# Tuning an antibody against sulfiredoxin

The starting design is an antibody Fv set against the helices and loops of sulfiredoxin from *Schizosaccharomyces pombe*.

Target: MTSIHTGSNNNIVELDMSELIRPIPPVLDMNKVNSMMETMTGKTPPASCGLTSEDLEAGELPPVDVLTFKKSGKPYYFAFGGCHRLRAHDEAGRKKVRCKLVNCSPNTLRLYLGASANKFLDSD

Starting design: VH: QVQLVQSGAEVKKPGASVKVSCKASGYTSTLHLMHWVRQAPGQGLEWMGWIQPADGGTNYAQKVQGRVTMTADTSTSTAYMDLRSLRSDDTAVYYCARNDGIYEMGVWGQGTTVTVSS VL: DIVMTQTPLSLSVTPGQPASISCKSSQSVLNPYGFYRLYWYLQKPGQPPQLLIYEYSNRFSGVPDRFSGSGSGTDFTLKISRVEAEDVGIYYCMQRVNQTRTFGQGTKVEIK

This is the structural model for those sequences.
Amino acid sequence: MTSIHTGSNNNIVELDMSELIRPIPPVLDMNKVNSMMETMTGKTPPASCGLTSEDLEAGELPPVDVLTFKKSGKPYYFAFGGCHRLRAHDEAGRKKVRCKLVNCSPNTLRLYLGASANKFLDSD
Amino acid sequence: QVQLVQSGAEVKKPGASVKVSCKASGYTSTLHLMHWVRQAPGQGLEWMGWIQPADGGTNYAQKVQGRVTMTADTSTSTAYMDLRSLRSDDTAVYYCARNDGIYEMGVWGQGTTVTVSS
Amino acid sequence: DIVMTQTPLSLSVTPGQPASISCKSSQSVLNPYGFYRLYWYLQKPGQPPQLLIYEYSNRFSGVPDRFSGSGSGTDFTLKISRVEAEDVGIYYCMQRVNQTRTFGQGTKVEIK
């Protein structure tokens, strides 16, 4: 049982993967992508793919960590990790992925994006 | 290695339906998308859609939306494409093509000629 | 839908000479994961298409190194450094940035 203050699932949503921004090209191990796809069918136990979670249902993968930042009320979603899970969903023809949303500060966004953050942090 | 074998040629009249089959042999996974692509005589390739055999999900090209149904039978490793309300401009070779891991449409069937004429 | 435009639509090439085929997309083919979802296929006479180049620049298994893909954004190129008789056929680019796939019109390559 997850404690209320240490990892509640209250910020887990399904997002359309087309809404995600991934600014750094990933390096993929395609064996991991294939293993995750097999887990997503629900027929291969999660432990056989090197992932284990007592909280996961058959066919589930852990949610992708997503930084969210609002500009003028419009949310933007940044995925810096989870490249294998995202690729597996895309190869399986899925449009949506489970995401754990974490609000992003301007300083955090600059840390990850450098100068590219300026288009989201508009100093008008 | 995976091979895709399609059903034989068909001759149809306008207004009829056609159902083309595509059987996969060798190692295959129900995860990989199966595509249908057609080619009218002297013309280019036209993507018609895909089916995800594991969950039955489909995505159809807008041009054929409403006239096409794609299905899969995982117990026989066979995919089907049913095209209804045939017109003469549906005359084409119909290919099935399967994703092979990251290789988009990396395996192709031999093609099925469908002729629609009065 | 993303429109894929190939030029030229036809090439006649002297054996041993280079060939270059352009593919232009109406929108970027870069997906959120940092990959260009751009592919090249060859359809030899009387045969089904076969995968030649995946993710804009990678040769599929068994494809000779005289074939190379390059490009960025919306502009992509397939080059054949020295055309051989077995390279005759119709070359197609294809995109799969989203759930919809679209092919270019094709480029017919013939030997003079």

Antibody residues carry H: (heavy) or L: (light) and are numbered sequentially along each chain; unprefixed residues are the target's. All structures and outcomes here are computed predictions, plausible but untested.

The light chain meets a charged patch, where L:Arg37 and L:Arg96 form salt bridges with Asp90 and Glu91, and L:Glu55 pairs with Arg87. Nearby, L:Tyr33 rests on Leu86 and Asp90, and L:Phe35 on Pro26 and Leu28. The heavy chain covers Met30, Met37 and Gly93. Each variant is built from and compared with the current lead, initially this design.

## 1. What happens with isoleucine in place of H:Thr28 and glutamine in place of H:His32?

Result: A large predicted loss. H:Thr28 has no stable partner and H:His32 only grazes Met37, yet the variant cannot be placed reliably on the target. The contacts do not explain why.

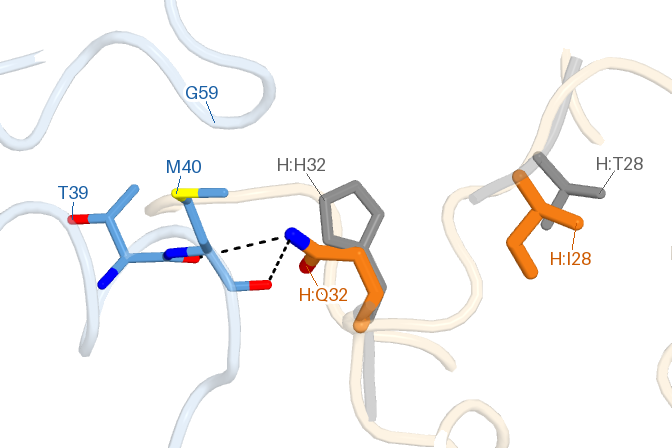
H:Ile28 and H:Gln32 (orange) near target Thr39, Met40 and Gly59 (blue), with the old side chains (gray) overlaid on the new pose. Each close-up shows one of several predicted models, with close polar atoms joined by dashes; the discussion ignores those that don't recur across predictions.

## 2. What about phenylalanine in place of H:Leu31, arginine of H:Asp100, lysine of L:Arg96 and asparagine of L:Gln99?

Result: The prediction is about level. The larger H:Phe31 reaches Met40, Ala92 and Arg94, but L:Lys96 bridges only to Glu91, and the shorter L:Asn99 loses the hydrogen bond to Arg94's backbone. These changes may cancel.

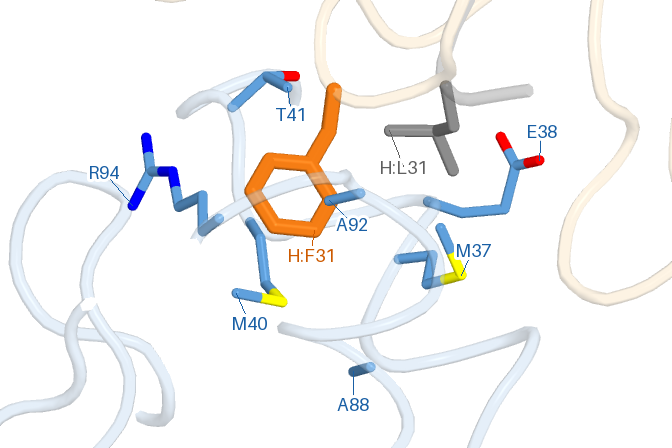
H:Phe31 among Met37, Met40, Thr41, Ala92 and Arg94.

## 3. How does glutamate in place of L:Tyr33 fare, with serine in place of L:Arg37 and lysine of L:Glu55?

Result: It comes out far behind in the prediction, with no dependable pose. The mutations remove a packing ring and side chains that bridge to Arg87, Asp90 and Glu91. They could also set like charges against Asp90 and Arg87.

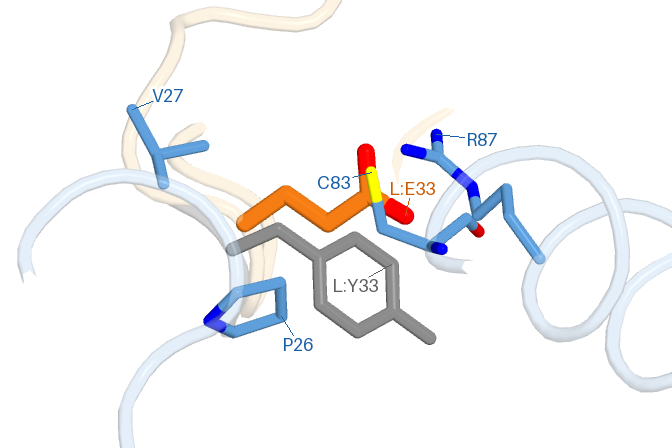
L:Glu33 with Pro26, Val27, Cys83 and Arg87, old binder overlaid.

## 4. What follows from phenylalanine in place of L:Asn31, asparagine of L:Arg96 and tyrosine of L:Gln99?

Result: The predicted loss is large, and the placement uncertain. Neutral asparagine cannot replace L:Arg96's salt bridges, and the new rings may crowd Asp90 and the Gly93 loop.

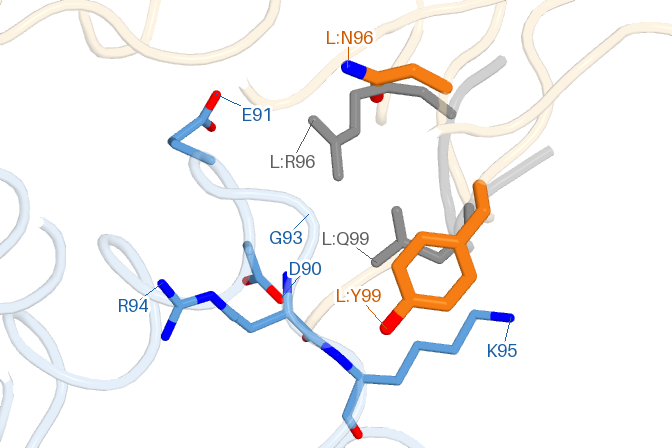
L:Tyr99 and L:Asn96 with Asp90, Glu91 and Gly93 to Lys95.

## 5. What about valine in place of L:Tyr33, methionine of L:Phe35 and glutamine of L:Glu55?

Result: This variant falls far behind in the prediction and finds no clear pose. The rings covering Leu86, Pro26 and Leu28 go together with the charge facing Arg87, so any of them could be responsible.

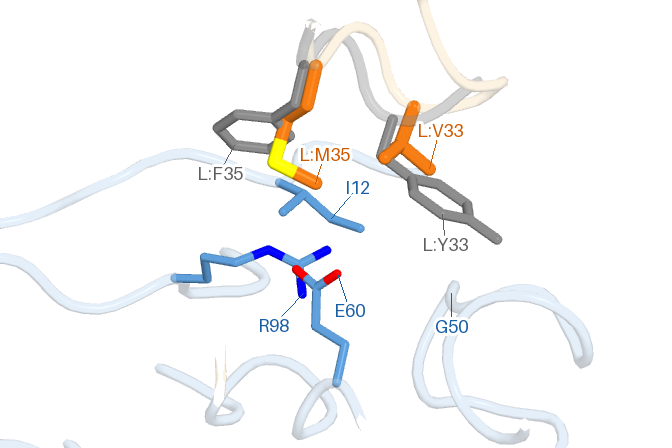
L:Val33 and L:Met35 with Ile12, Gly50, Glu60 and Arg98, old binder overlaid.

## 6. What do phenylalanine in place of L:Tyr33 and asparagine in place of L:Arg37 do?

Result: They bring a predicted loss and an unreliable pose. Phenylalanine preserves the ring, whereas asparagine gives up the reach and charge that engage Asp90 and Glu91, making it the likelier cause.

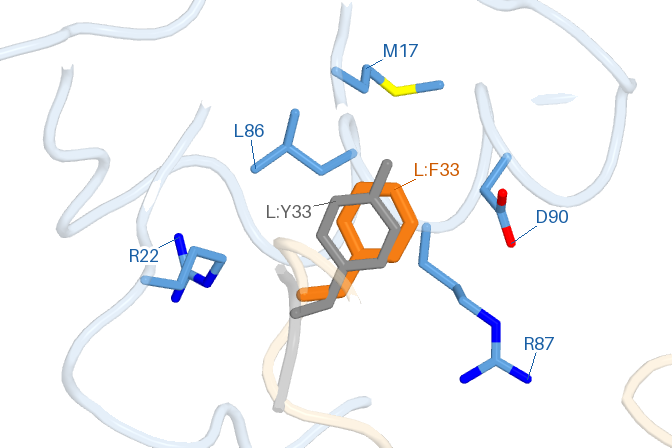
L:Phe33 with Met17, Arg22, Leu86, Arg87 and Asp90.

## 7. How about asparagine in place of H:Gln52, glycine of H:Ile102 and asparagine of L:Gln99?

Result: Essentially a predicted tie. H:Asn52 keeps the hydrogen bond to Ala92's backbone, while H:Gly102 only brushes Met30 and L:Asn99 retains just Lys95. A new hydrogen bond from H:Ser29 to Glu38 may help compensate.

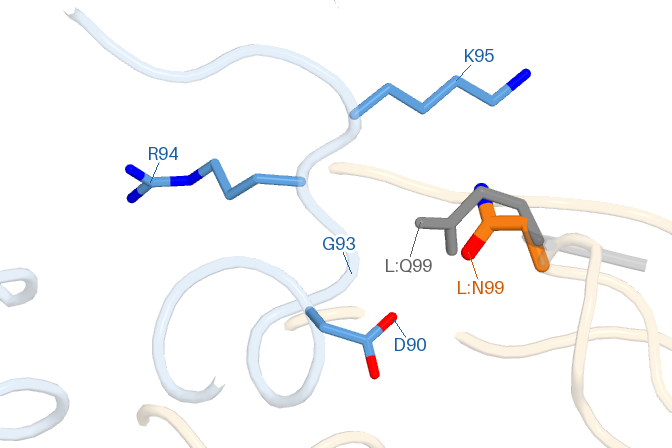
L:Asn99 with Asp90, Gly93, Arg94 and Lys95.

## 8. What happens with glutamate in place of H:Ile102 and lysine in place of L:Tyr33?

Result: The pair comes out far behind in the prediction, without a trustworthy pose. The original residues lie against Met30 and Leu86, greasy side chains that probably offer little to repay stripping water from a charge.

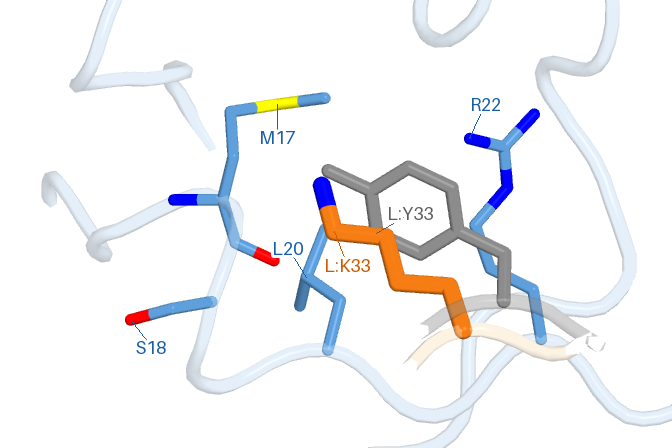
L:Lys33 with Met17, Ser18, Leu20 and Arg22, old binder overlaid.

## 9. What comes of asparagine in place of H:Gln52, serine of L:Pro32 and lysine of L:Arg96?

Result: A large predicted loss, with the placement unresolved. In principle, the replacements could still bond to Ala92, Arg22 and Glu91 respectively, so the old contacts offer no clear explanation.

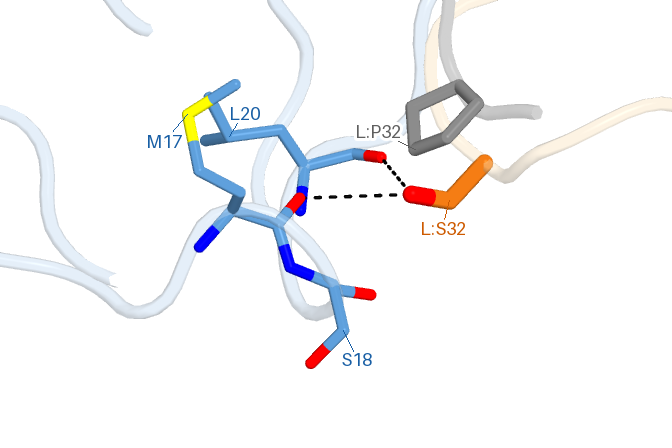
L:Ser32 with Met17, Ser18 and Leu20.

## 10. What about serine in place of both H:Leu31 and L:Phe35, and asparagine in place of L:Arg96?

Result: The variant comes out behind in the prediction, its pose in doubt. Small polar serines probably cannot cover Met37, Pro26 and Leu28 as the originals do, and asparagine removes a charge facing Asp90 and Glu91.

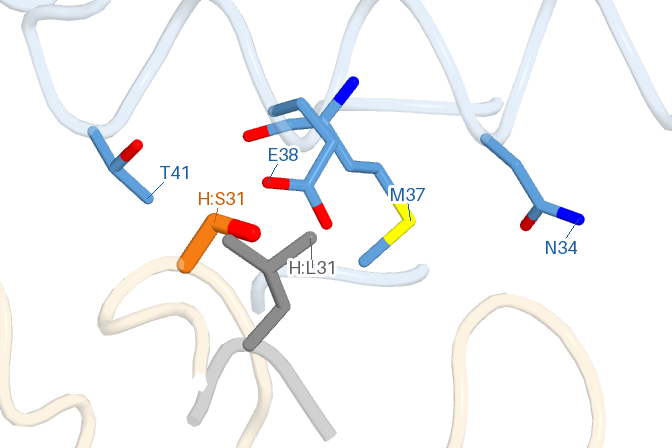
H:Ser31 with Asn34, Met37, Glu38 and Thr41.

## 11. How do phenylalanine in place of L:Tyr33 and valine in place of L:Gly34 fare?

Result: About even in the prediction. L:Phe33 lies against Met17, Leu20, Arg22 and Leu86, and L:Val34 meets Arg87, but L:Phe35 leaves Pro26 and Leu28. Tyrosine's hydroxyl seems dispensable here, adding suspicion to L:Asn37 in variant 6.

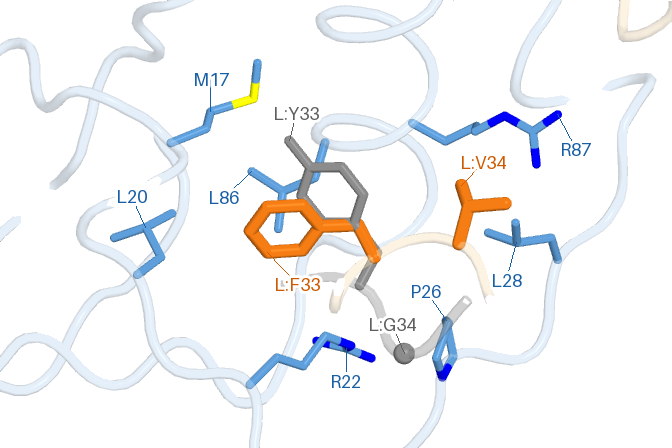
L:Phe33 and L:Val34 with Met17, Leu20, Arg22, Leu86 and Arg87.

## 12. What follows from asparagine in place of H:Gln52, lysine of L:Arg96 and glycine of L:Gln99?

Result: The predicted loss is large, and no convincing pose emerges. Glycine removes the side chain lying along Gly93 to Lys95. However, the other two mutations also appear together in variant 9, so their pairing may contribute.

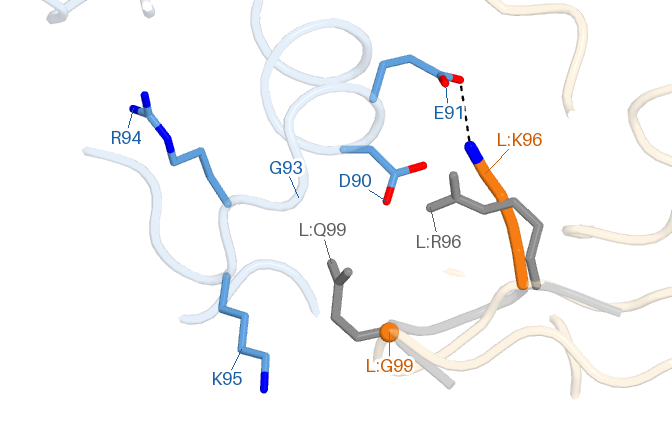
L:Lys96 and L:Gly99 with Asp90, Glu91 and Gly93 to Lys95.

## 13. What about proline in place of H:Ile102, arginine of L:Asn31, serine of L:Pro32 and tyrosine of L:Arg37?

Result: A predicted gain, and all four mutations enter the current lead. L:Tyr37 lies against Arg87 and hydrogen-bonds to Asp90, plausibly easing repulsion between arginines while still holding the acid. L:Arg31 bridges to Asp90 as L:Arg96 loses that bridge. L:Ser32 adds a hydrogen bond to Leu20's backbone, and H:Pro102 maintains contact with Met30. No mutation can be credited alone.

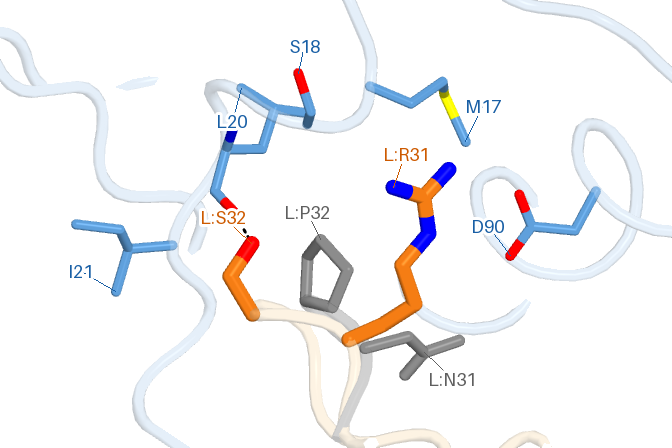
L:Ser32 and L:Arg31 with Met17, Ser18, Leu20, Ile21 and Asp90.

## 14. What do glycine in place of H:Pro102 and lysine in place of L:Arg96 do?

Result: They leave the prediction roughly unchanged, and neither is kept. H:Gly102 trades Met30 packing for a backbone hydrogen bond to Arg87, and lysine preserves the Glu91 salt bridge. Elsewhere, L:Ser32 loses its bonds to Leu20 and Arg22, while L:Arg31 gains one to Arg22.

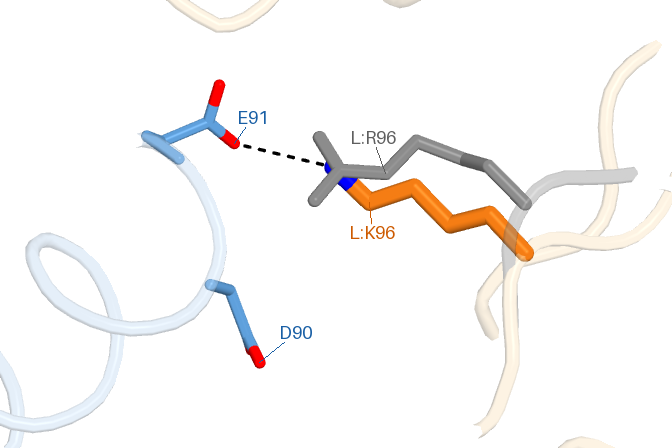
L:Lys96 with Asp90 and Glu91.

## 15. And glycine in place of H:Pro102 with tyrosine in place of L:Phe35?

Result: This pair comes out behind in the prediction. L:Tyr35 sits on Pro25 and Pro26, giving up Leu28 and Arg87, and L:Arg31 loses its Asp90 bridge. Since the same glycine is tolerated in variant 14, the added hydroxyl is the likelier problem.

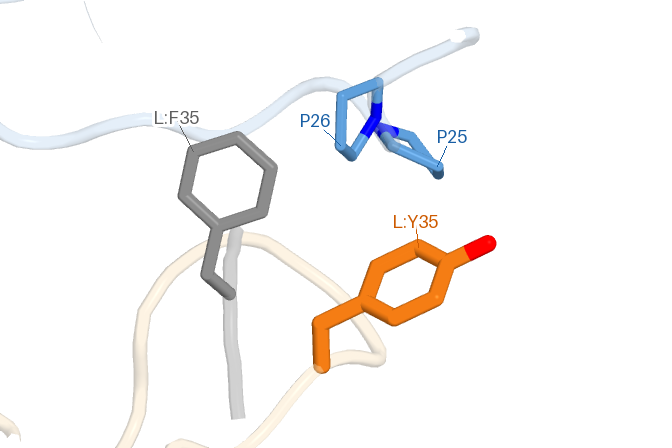
L:Tyr35 with Pro25 and Pro26, old binder overlaid.

## 16. What happens with valine in place of H:Leu31, serine of H:Asp100 and proline of H:Gly101?

Result: The variant comes out ahead in the prediction and becomes the current lead. Where glycine hardly reaches the target, H:Pro101 rests on Met37 and Glu91 and may stiffen its loop. H:Val31 keeps Met37 and Thr41 and adds Glu38, while H:His32 gains a hydrogen bond to Asn34. H:Ser100, like the aspartate, has no lasting contact. The three contributions cannot be separated.

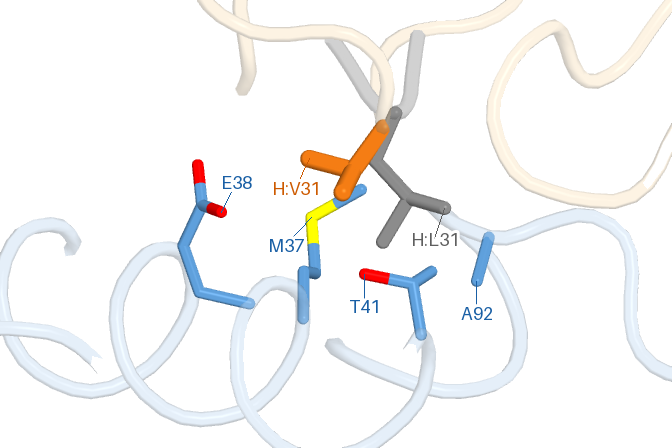
H:Val31 with Met37, Glu38, Thr41 and Ala92.

## 17. How about threonine in place of H:Glu104 and asparagine in place of L:Arg31?

Result: A predicted gain, and both mutations are kept. H:Thr104 makes no persistent contact but removes a negative charge near Glu91. Restoring L:Asn31 gives up the Asp90 salt bridge, while L:Gln99 gains a hydrogen bond to Asp90's backbone. Reduced repulsion may outweigh the lost bridge, though neither mutation is tested alone.

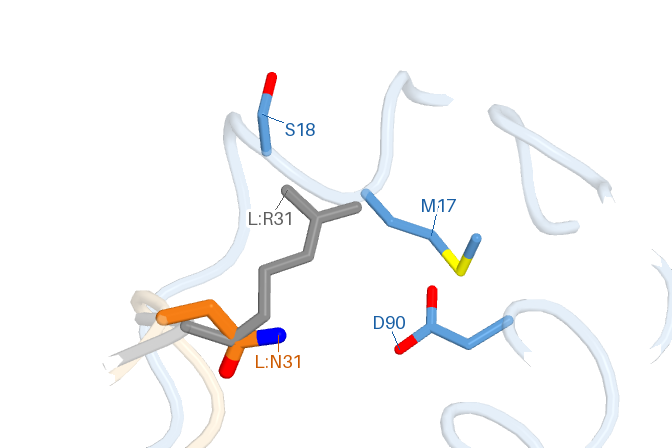
L:Asn31 with Met17, Ser18 and Asp90.

## What sulfiredoxin wants from a binder

Variant 17 is the best overall, far ahead of the start in the prediction and with a confidently modelled interface. It carries H:Val31, H:Ser100, H:Pro101, H:Pro102, H:Thr104, L:Ser32 and L:Tyr37.

Final design: VH: QVQLVQSGAEVKKPGASVKVSCKASGYTSTVHLMHWVRQAPGQGLEWMGWIQPADGGTNYAQKVQGRVTMTADTSTSTAYMDLRSLRSDDTAVYYCARNSPPYTMGVWGQGTTVTVSS VL: DIVMTQTPLSLSVTPGQPASISCKSSQSVLNSYGFYYLYWYLQKPGQPPQLLIYEYSNRFSGVPDRFSGSGSGTDFTLKISRVEAEDVGIYYCMQRVNQTRTFGQGTKVEIK

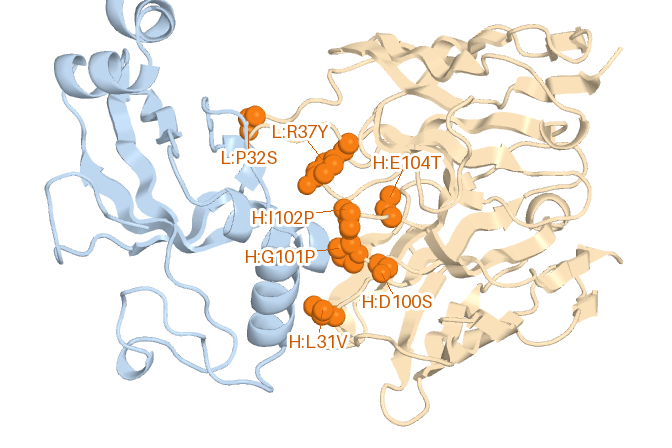
The final complex, with the target pale blue, the binder pale orange and side chains that differ from the start as orange spheres.

The predictions favor aromatic rings on the light chain: L:Tyr33 against Met17, Leu86 and Asp90, L:Phe35 over Pro26, Leu28, Cys83 and Arg87, and L:Tyr37 spanning Arg87 and Asp90. On the heavy chain, they favor compact nonpolar residues, with H:Val31 and H:Pro101 on Met37 and H:Pro102 on Met30. H:Leu33 and H:Trp50 cover Gly93 but are never varied.

Around this packing, the favored design pairs L:Glu55 with Arg87, L:Arg96 with Glu91 and H:Asp55 with Arg94. Neutral polar L:Ser32 and L:Gln99 hydrogen-bond to the target's backbone. More salt bridges are not automatically better: because Arg87, Asp90 and Glu91 sit together, a charge that attracts one can repel another.

With the caution that every mutation comes in a group, the predictions argue against losing the rings at L:33 or L:35, adding a hydroxyl to L:Phe35, putting a small polar residue at L:37, removing the complementary charges at L:55 or L:96, and leaving an acid at H:104 beside Glu91.